The target was a class I SAM-dependent methyltransferase from Burkholderiales.

Target sequence: YWAAHFARDDPRAGARKAREAFEAKLAANPALYGPVRVGTLGSGPRFADLNPTGGADRVLTFRNVHNWLAAGHLDATLQACFAALKPGGVLGVVEHRAAPGTPIERMKDSGYIPEAFMIERAQAAGFELAERSEVNANPRDTRDHAKGVWALPPTLAGGEVAREKYLAIGESDRFTHRYRKPG

Starting minibinder: MSREEVVEKMLELFGVSLETLSKLSPGFFSSYEELIEELRFNDHIIVIKYEGGKPRVRMIRFPPRRR

Modelled complex:
Amino acid sequence: YWAAHFARDDPRAGARKAREAFEAKLAANPALYGPVRVGTLGSGPRFADLNPTGGADRVLTFRNVHNWLAAGHLDATLQACFAALKPGGVLGVVEHRAAPGTPIERMKDSGYIPEAFMIERAQAAGFELAERSEVNANPRDTRDHAKGVWALPPTLAGGEVAREKYLAIGESDRFTHRYRKPG
Amino acid sequence: MSREEVVEKMLELFGVSLETLSKLSPGFFSSYEELIEELRFNDHIIVIKYEGGKPRVRMIRFPPRRR
């Protein structure tokens, strides 16, 4: 098994701490985790370094696109996903769904991504949209929270403020997209 | 619909079984319940390649930012 993580000498203190915590987890139970090898990510993922045989059949990502956008490597990450897949391979995406027309700075601040924006960026990376599903949808989510998607469980960023409201909403409203690499 | 059922239905859309993803457990998760929670609240990319019909599953985990 392979894992990718931030470099031990990443210039960001948060990334260094996260790498240290991950390595501590692996070291704490070598009988379970001994086979795990750890690769290093640069400023974005490099699937070629983590999939040396190439030609993946599926790439899946869950509620992570907003982080790629905020970190400034969304398009690079989608290009890496595209490169990792064989022709005819599938990219599966689940993400918090923003209202249409939500500006990029609000996407970053809220953690919500409009479906049209996701589709446009995936298409720019070379993907075709093959199918959408509402299986992860939640119409109770108004998607307009002052603290963004993190007002909702499990984060509950508002603490006790309006806690019953956020618990009643539950998980965010999410889109679910199947993309295909042409060929 | 339970959280498990939602996860299974979305994976069906992607052409992947939950059983295939359970192969990550020995390397990344201590239980099936932990895997389900990670798939619902994760910050990573999962890469799957089938060789002779047998799945090989890898995870590219990003440090947590905001889920």

All structures and binding outcomes here are computational predictions, not assay results.

## Mutant 1: Two helical positions

The binder edits M10→H and L39→Y were predicted to weaken binding relative to the start, which remained the working design. In helix 1, M10 had rested against the target's F62 and V94, and histidine traded that hydrophobic packing for a hydrogen bond to N136. In helix 3, tyrosine still touched target F62 but lost leucine's backbone hydrogen bond with R63. Either change could have been responsible.

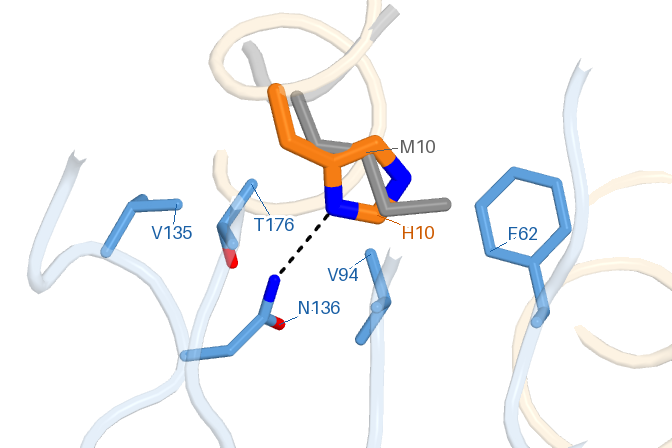
M10→H near target F62, V94 and N136, with the old side chain gray, the new one orange and target residues blue. Each close-up shows one of several predicted models, with close polar atoms joined by dashes; the text follows the consensus of the predictions, so the two can differ.

## Mutant 2: Helix 1 and the tail

Pairing F14→S with P63→M was strongly disfavored by the calculation. The binder's F14 had reached from helix 1 across the target's sheet, touching L60, F62, G92, V94 and T176. Serine kept the backbone hydrogen bond with target R58 but packed only against L60. In the binder's tail, M63 stayed on target H5 and exchanged F6 and A18 for F22. Removing the large ring from a hydrophobic surface was the likelier cause.

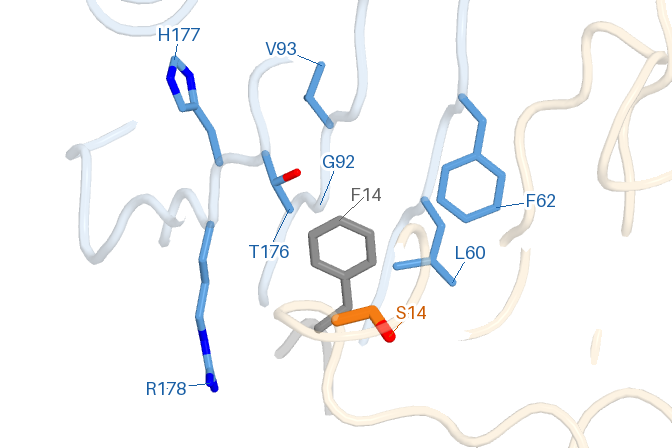
F14→S among target L60, F62, G92 and T176.

## Mutant 3: Charges in the loops

D43→K with R66→L left predicted binding about the same, and neither was kept. In the loop before binder strand 1, lysine lay against target N64 and N67 without aspartate's hydrogen bond to N67. In the tail, residue 66 left target H66, N67 and W150 for F6, R12 and A15. The tail could apparently settle in more than one place.

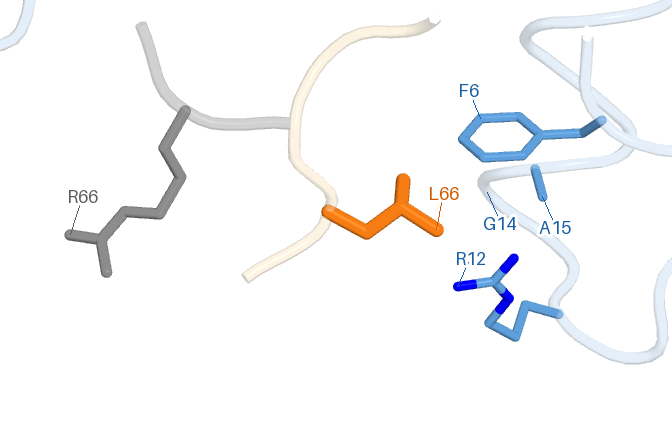
R66→L near target F6, R12 and A15, with the old binder laid onto the new pose.

## Mutant 4: Basic side chains

I45→R and R66→K together were predicted to impair binding severely. The mutant could not be placed reliably on the target, so its contacts were unknown. In the working design, I45 on strand 1 had packed against target W68. Putting a charge at that hydrophobic site seems a more plausible cause than the conservative tail edit, though the two were not separated.

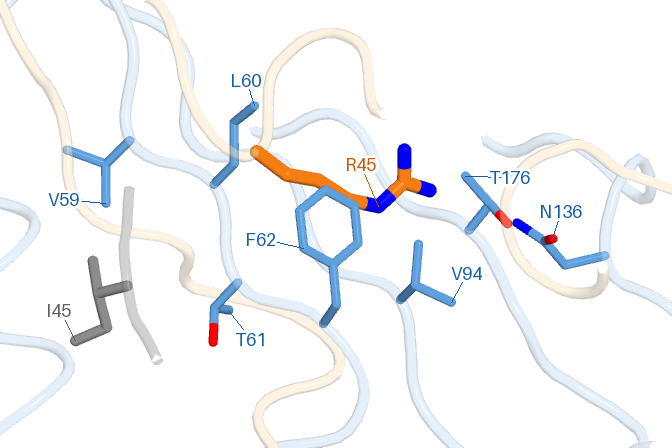
I45→R with target V59, L60, T61 and F62, the mutant laid onto the earlier design's pose.

## Mutant 5: The start of strand 1

The calculation favored D43→N with I45→M, and this mutant became the working design. Where isoleucine had touched target W68, methionine also reached F47 and V59, suggesting that a longer, flexible, uncharged side chain suited the site. N43 gave up aspartate's hydrogen bond to target N67 for one to the backbone of R63. Between the edits, the binder's H44 gained backbone pairing with target F62.

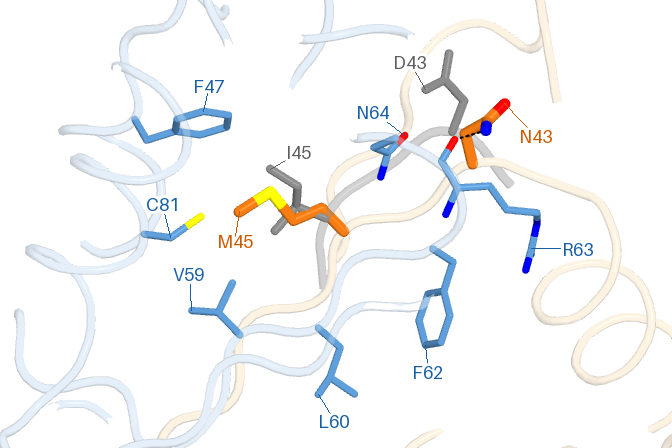
I45→M and D43→N beside target F47, V59, R63 and N64.

## Mutant 6: Helix 2 and strand 2

K23→I and R61→H were computed to be roughly neutral and were not retained. In helix 2, K23 had only grazed target Y1, and isoleucine found no lasting partner. On strand 2, R61 had sat near the similarly charged target K25, whereas histidine packed against A3 and paired with the backbone of A4. These seemingly useful contacts brought no net predicted gain.

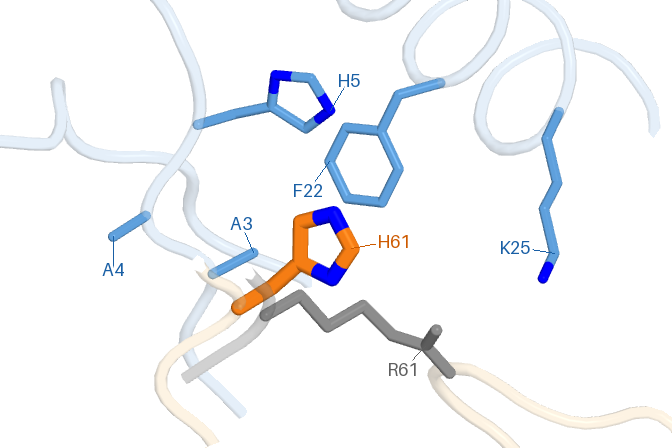
R61→H near target A3, A4 and K25.

## Mutant 7: Along helix 1

With R3→E and L11→I, the binder was predicted to bind far more weakly. R3 had formed a salt bridge with target E171, and glutamate put two negative charges together instead. L11 had only brushed target L60 and F62, and isoleucine made no consistent contact. Charge reversal was the simplest explanation, although a β-branched isoleucine might also have disturbed the helix.

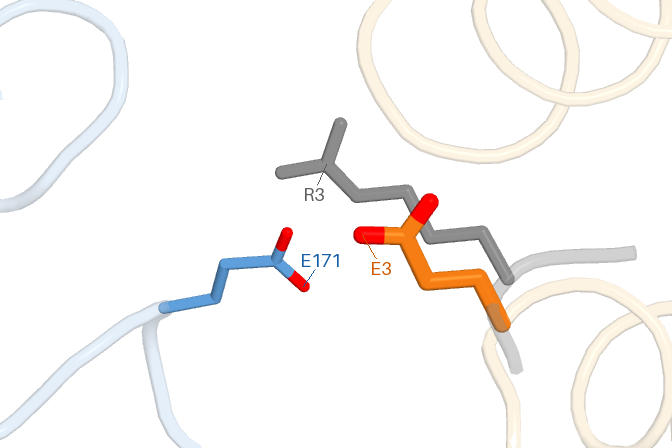
R3→E beside target E171.

## Mutant 8: Either side of a loop

F41→E and H44→I were predicted to strengthen binding, and both entered the working design. On strand 1, I44 preserved the backbone hydrogen bonds with target F62 and N64 and added packing against F62. Isoleucine suits both strands and aromatic neighbors, which may explain the gain. In helix 3, E41 lost phenylalanine's packing on target P154 and E171 and brought a like charge near E171, so its contacts offered no obvious benefit.

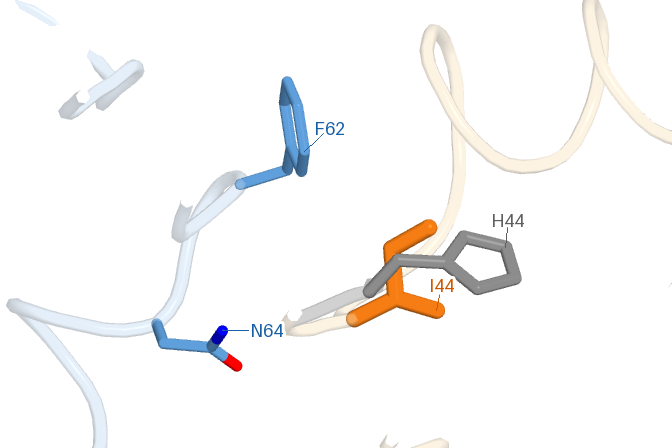
H44→I next to target F62 and N64.

## Mutant 9: Branched side chains

Predicted binding was essentially unchanged by M10→I and P63→T, so the working design stood. Residue 10 shifted its packing from target F62 and V94 to N136 and T176. Threonine, which has the backbone NH that proline lacks, paired with target A4. Methionine's particular contacts therefore looked replaceable, unless the new tail bond offset their loss.

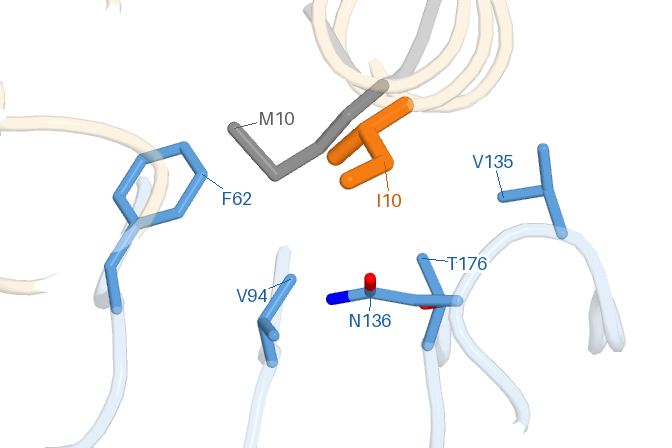
M10→I among target F62, V94, N136 and T176.

## Mutant 10: One ring out, one ring in

The combination of F14→M and R61→F was computed to be unfavorable. M14 still covered target L60, F62 and G92 and picked up V93, but no longer reached V94, T176 or R178. F61 removed the like-charge pairing with target K25 and packed against A3 and F22. As that change looked benign, the result suggested that a flexible hydrophobic chain could not fully replace the ring at position 14.

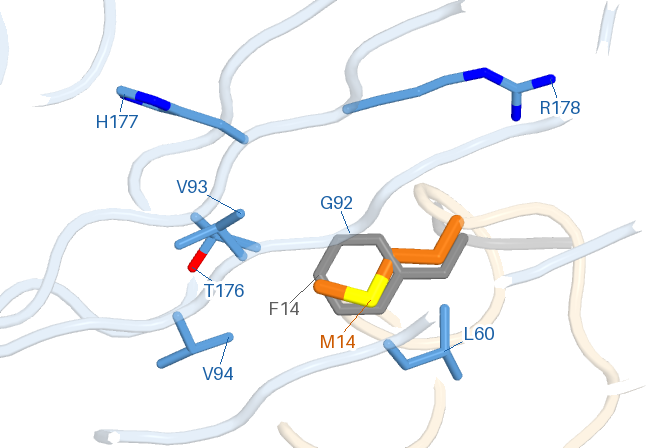
F14→M among target L60, G92, V93, V94 and T176.

## Mutant 11: The loop after helix 2

F28→Y with S30→P made little difference to the calculation and was set aside. Tyrosine did not maintain phenylalanine's contact with target Y1. Proline settled against target L32 and Y33, where serine had only skimmed Y33. The loop seemed to have exchanged one small foothold for another.

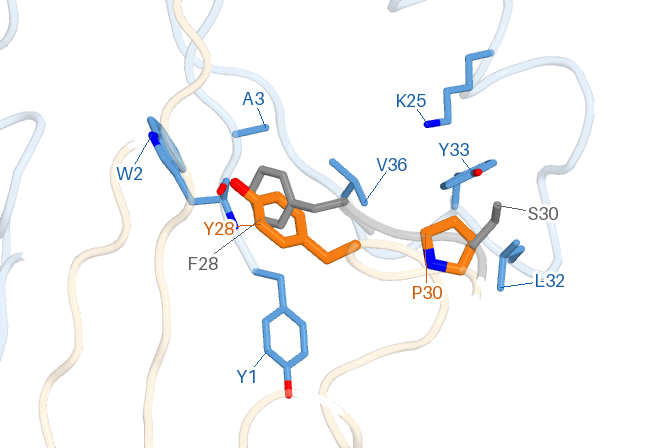
F28→Y and S30→P near target Y1, L32 and Y33.

## Mutant 12: Two serines

F14→S and E41→S were predicted to weaken binding greatly. As in mutant 2, the broad packing of residue 14 shrank to target L60 alone. S41 removed a negative charge near target E171 but made only glancing contact with R63, and the binder's R3 lost its salt bridge. Two large setbacks with different partner edits pointed to F14 as an anchor.

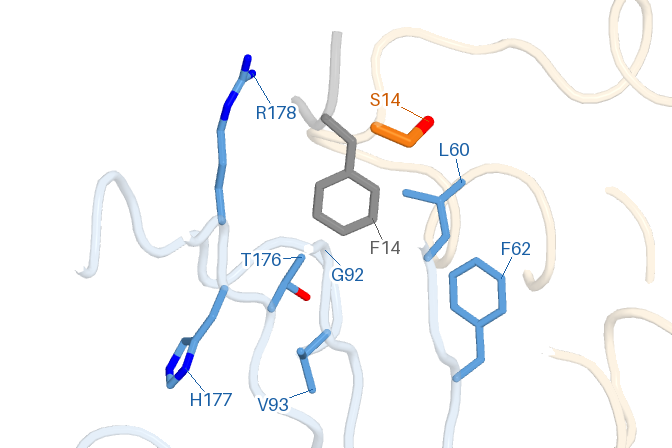
F14→S with target L60, F62, T176 and R178.

## Mutant 13: Helices 2 and 3

The calculation disfavored S25→N with L39→Y. N25 made firmer contact with target Y1, while the binder's F28 lost its own. Y39 retained both leucine's packing on target F62 and the backbone hydrogen bond with R63, so its contacts did not explain the decline. Still, both mutants carrying Y39 fared worse, hinting that a bulky phenol fitted less well than leucine.

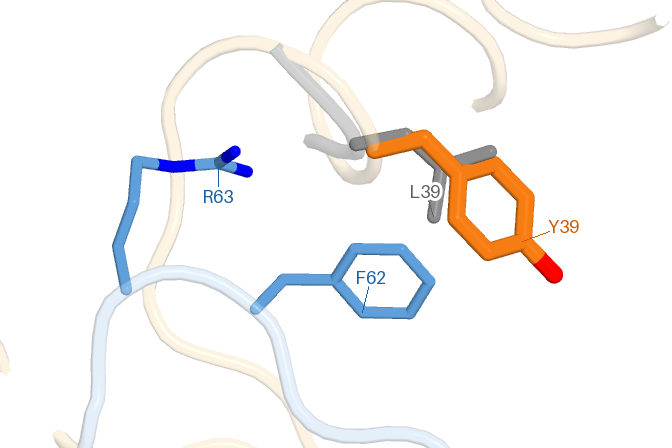
L39→Y beside target F62 and R63.

## Mutant 14: Two loop positions

V16→I and N43→D were computed to be strongly unfavorable. V16 had leaned on target R58, whereas isoleucine only grazed L60. Restoring aspartate at 43 replaced the hydrogen bond to the backbone of target R63 with the earlier one to N67. Together with mutant 5, this suggested a preference for asparagine over aspartate, although the loss at position 16 may have mattered too.

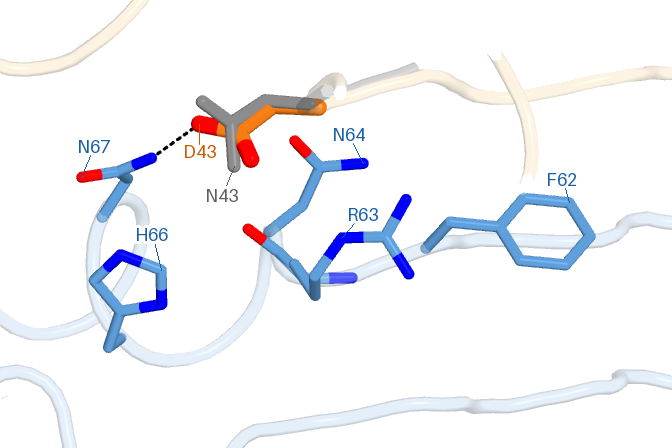
N43→D near target R63, N64 and N67.

## Mutant 15: One arginine out, one in

R40→S and K49→R had no clear effect on predicted binding and were not carried forward. In helix 3, serine lost arginine's salt bridge with target E171 and hydrogen bond to N136, but also removed a positive charge near R174. On strand 1, R49 stayed on the target loop around T53 and G54 while approaching the positive K86. Gains and losses may have canceled.

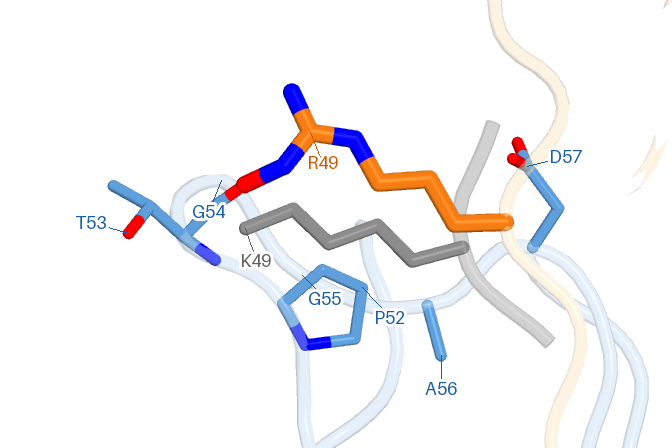
K49→R along target P52, T53, G54 and G55.

## Mutant 16: Two aromatic edits

The mutant carrying F28→Y and M59→F was predicted to bind more tightly and became the working design. On strand 2, M59 had made only faint contact with the target's first residues. Phenylalanine packed against target Y1 and paired with the backbone of W2, while Y28 kept the loop's contact with Y1. Elsewhere, the binder's E41 gained a salt bridge with target R174. Since F28→Y had appeared in a neutral mutant, F59 was the likelier contributor, but it was never tried alone.

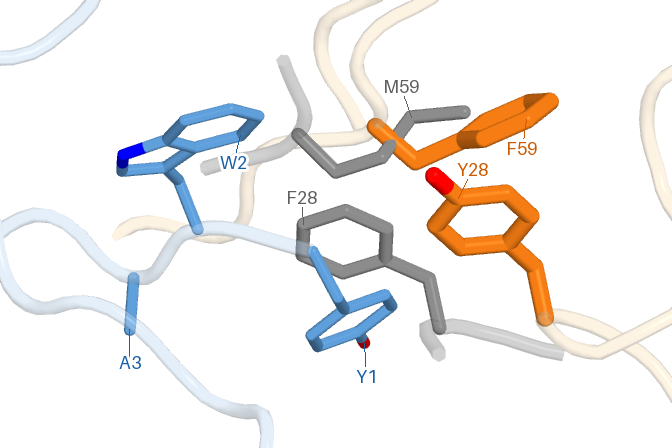
F28→Y and M59→F around target Y1, W2 and A3.

## Mutant 17: Strand 2 and the tail

I60→W with R66→H was predicted to impair binding. Tryptophan kept isoleucine's contact with target L50 but touched A4 in place of W2, and the binder's nearby F62 came off target W68. H66 lost the backbone hydrogen bonds with the target's H66 and N67 and scarcely reached W150. Mutant 3 had tolerated similar tail losses, so crowding by tryptophan was a reasonable suspect.

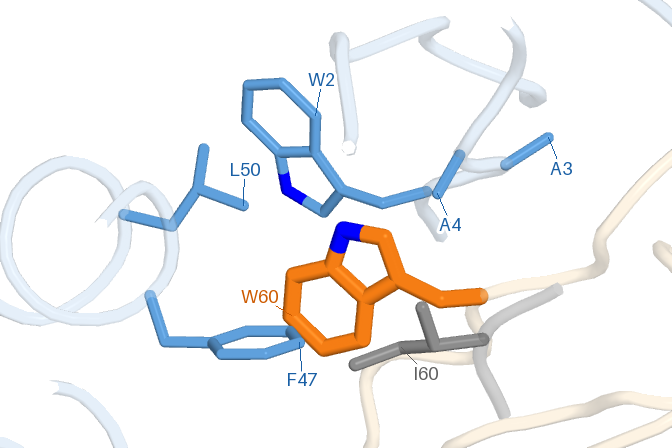
I60→W among target W2, A4 and L50.

## Mutant 18: Reversing two charges

R66→E and R67→E were disfavored by the calculation and were not kept. E66 left target H66, N67 and W150 for passing contact with R12 and A71. E67 lost the backbone hydrogen bond with target H96 and the packing on P154, and found nothing in return. Unlike the leucine in mutant 3, the glutamates apparently gave the tail no alternative resting place.

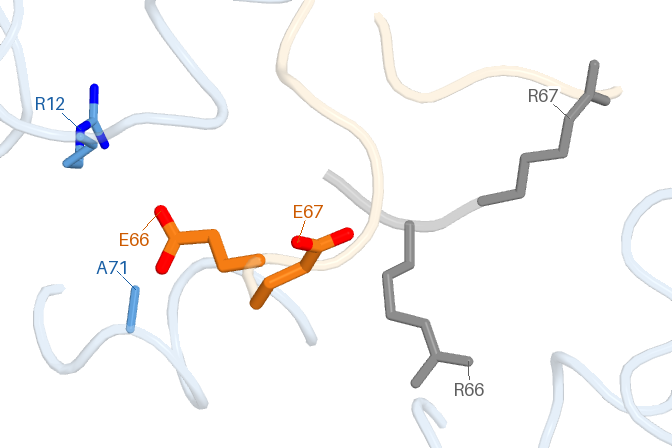
R66→E and R67→E near target R12 and A71, with the old binder laid onto the new pose.

## The final design

Mutant 16 was the best design overall and was predicted to bind far more tightly than the start, with a confidently modeled interface. It carried F28→Y, F41→E, D43→N, H44→I, I45→M and M59→F.

Final sequence: MSREEVVEKMLELFGVSLETLSKLSPGYFSSYEELIEELRENNIMIVIKYEGGKPRVRFIRFPPRRR

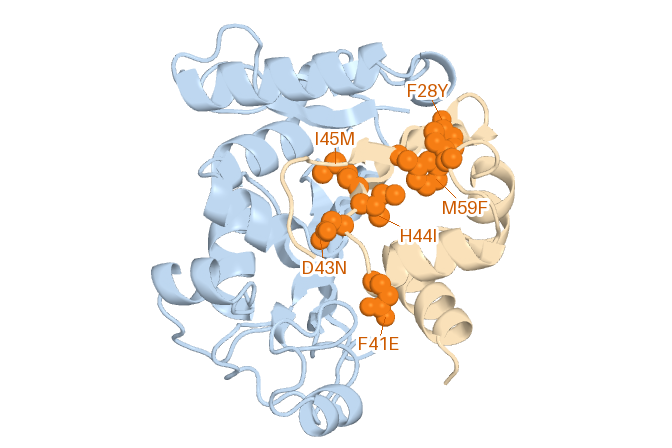
The final complex, with the target pale blue, the binder pale orange and side chains that differ from the start as orange spheres.

## What this target wants

The predictions favored hydrophobic cover over the target's sheet, combined with backbone pairing along its strands. Because edits came in pairs, the preferences at single positions remain inferences.

The clearest was for phenylalanine at binder position 14, spanning target L60, F62, G92, V94 and T176, with leucine at 39 also covering F62. Binder strand 1 paired with the target's D57 to F62 stretch through positions 44, 46 and 48. Here the calculation favored isoleucine at 44, a flexible hydrophobic methionine at 45 against target V59 and W68, and a neutral asparagine just before them at 43. Strand 2 paired with target W2, and the best design placed aromatic rings at 59 and 28 against Y1. Among charged residues, the predictions favored arginine at binder position 3, opposite target E171, and a basic tail over an acidic one.

The changes to avoid, by these predictions, were removing the ring at binder position 14, adding charge at 45, placing acids at 3 or the tail's tip, and probably introducing bulky aromatics at 39 or 60. Isoleucine at 16 combined with aspartate at 43 was also strongly disfavored. Binder positions 23, 30, 40 and 49 appeared more forgiving of the edits tried.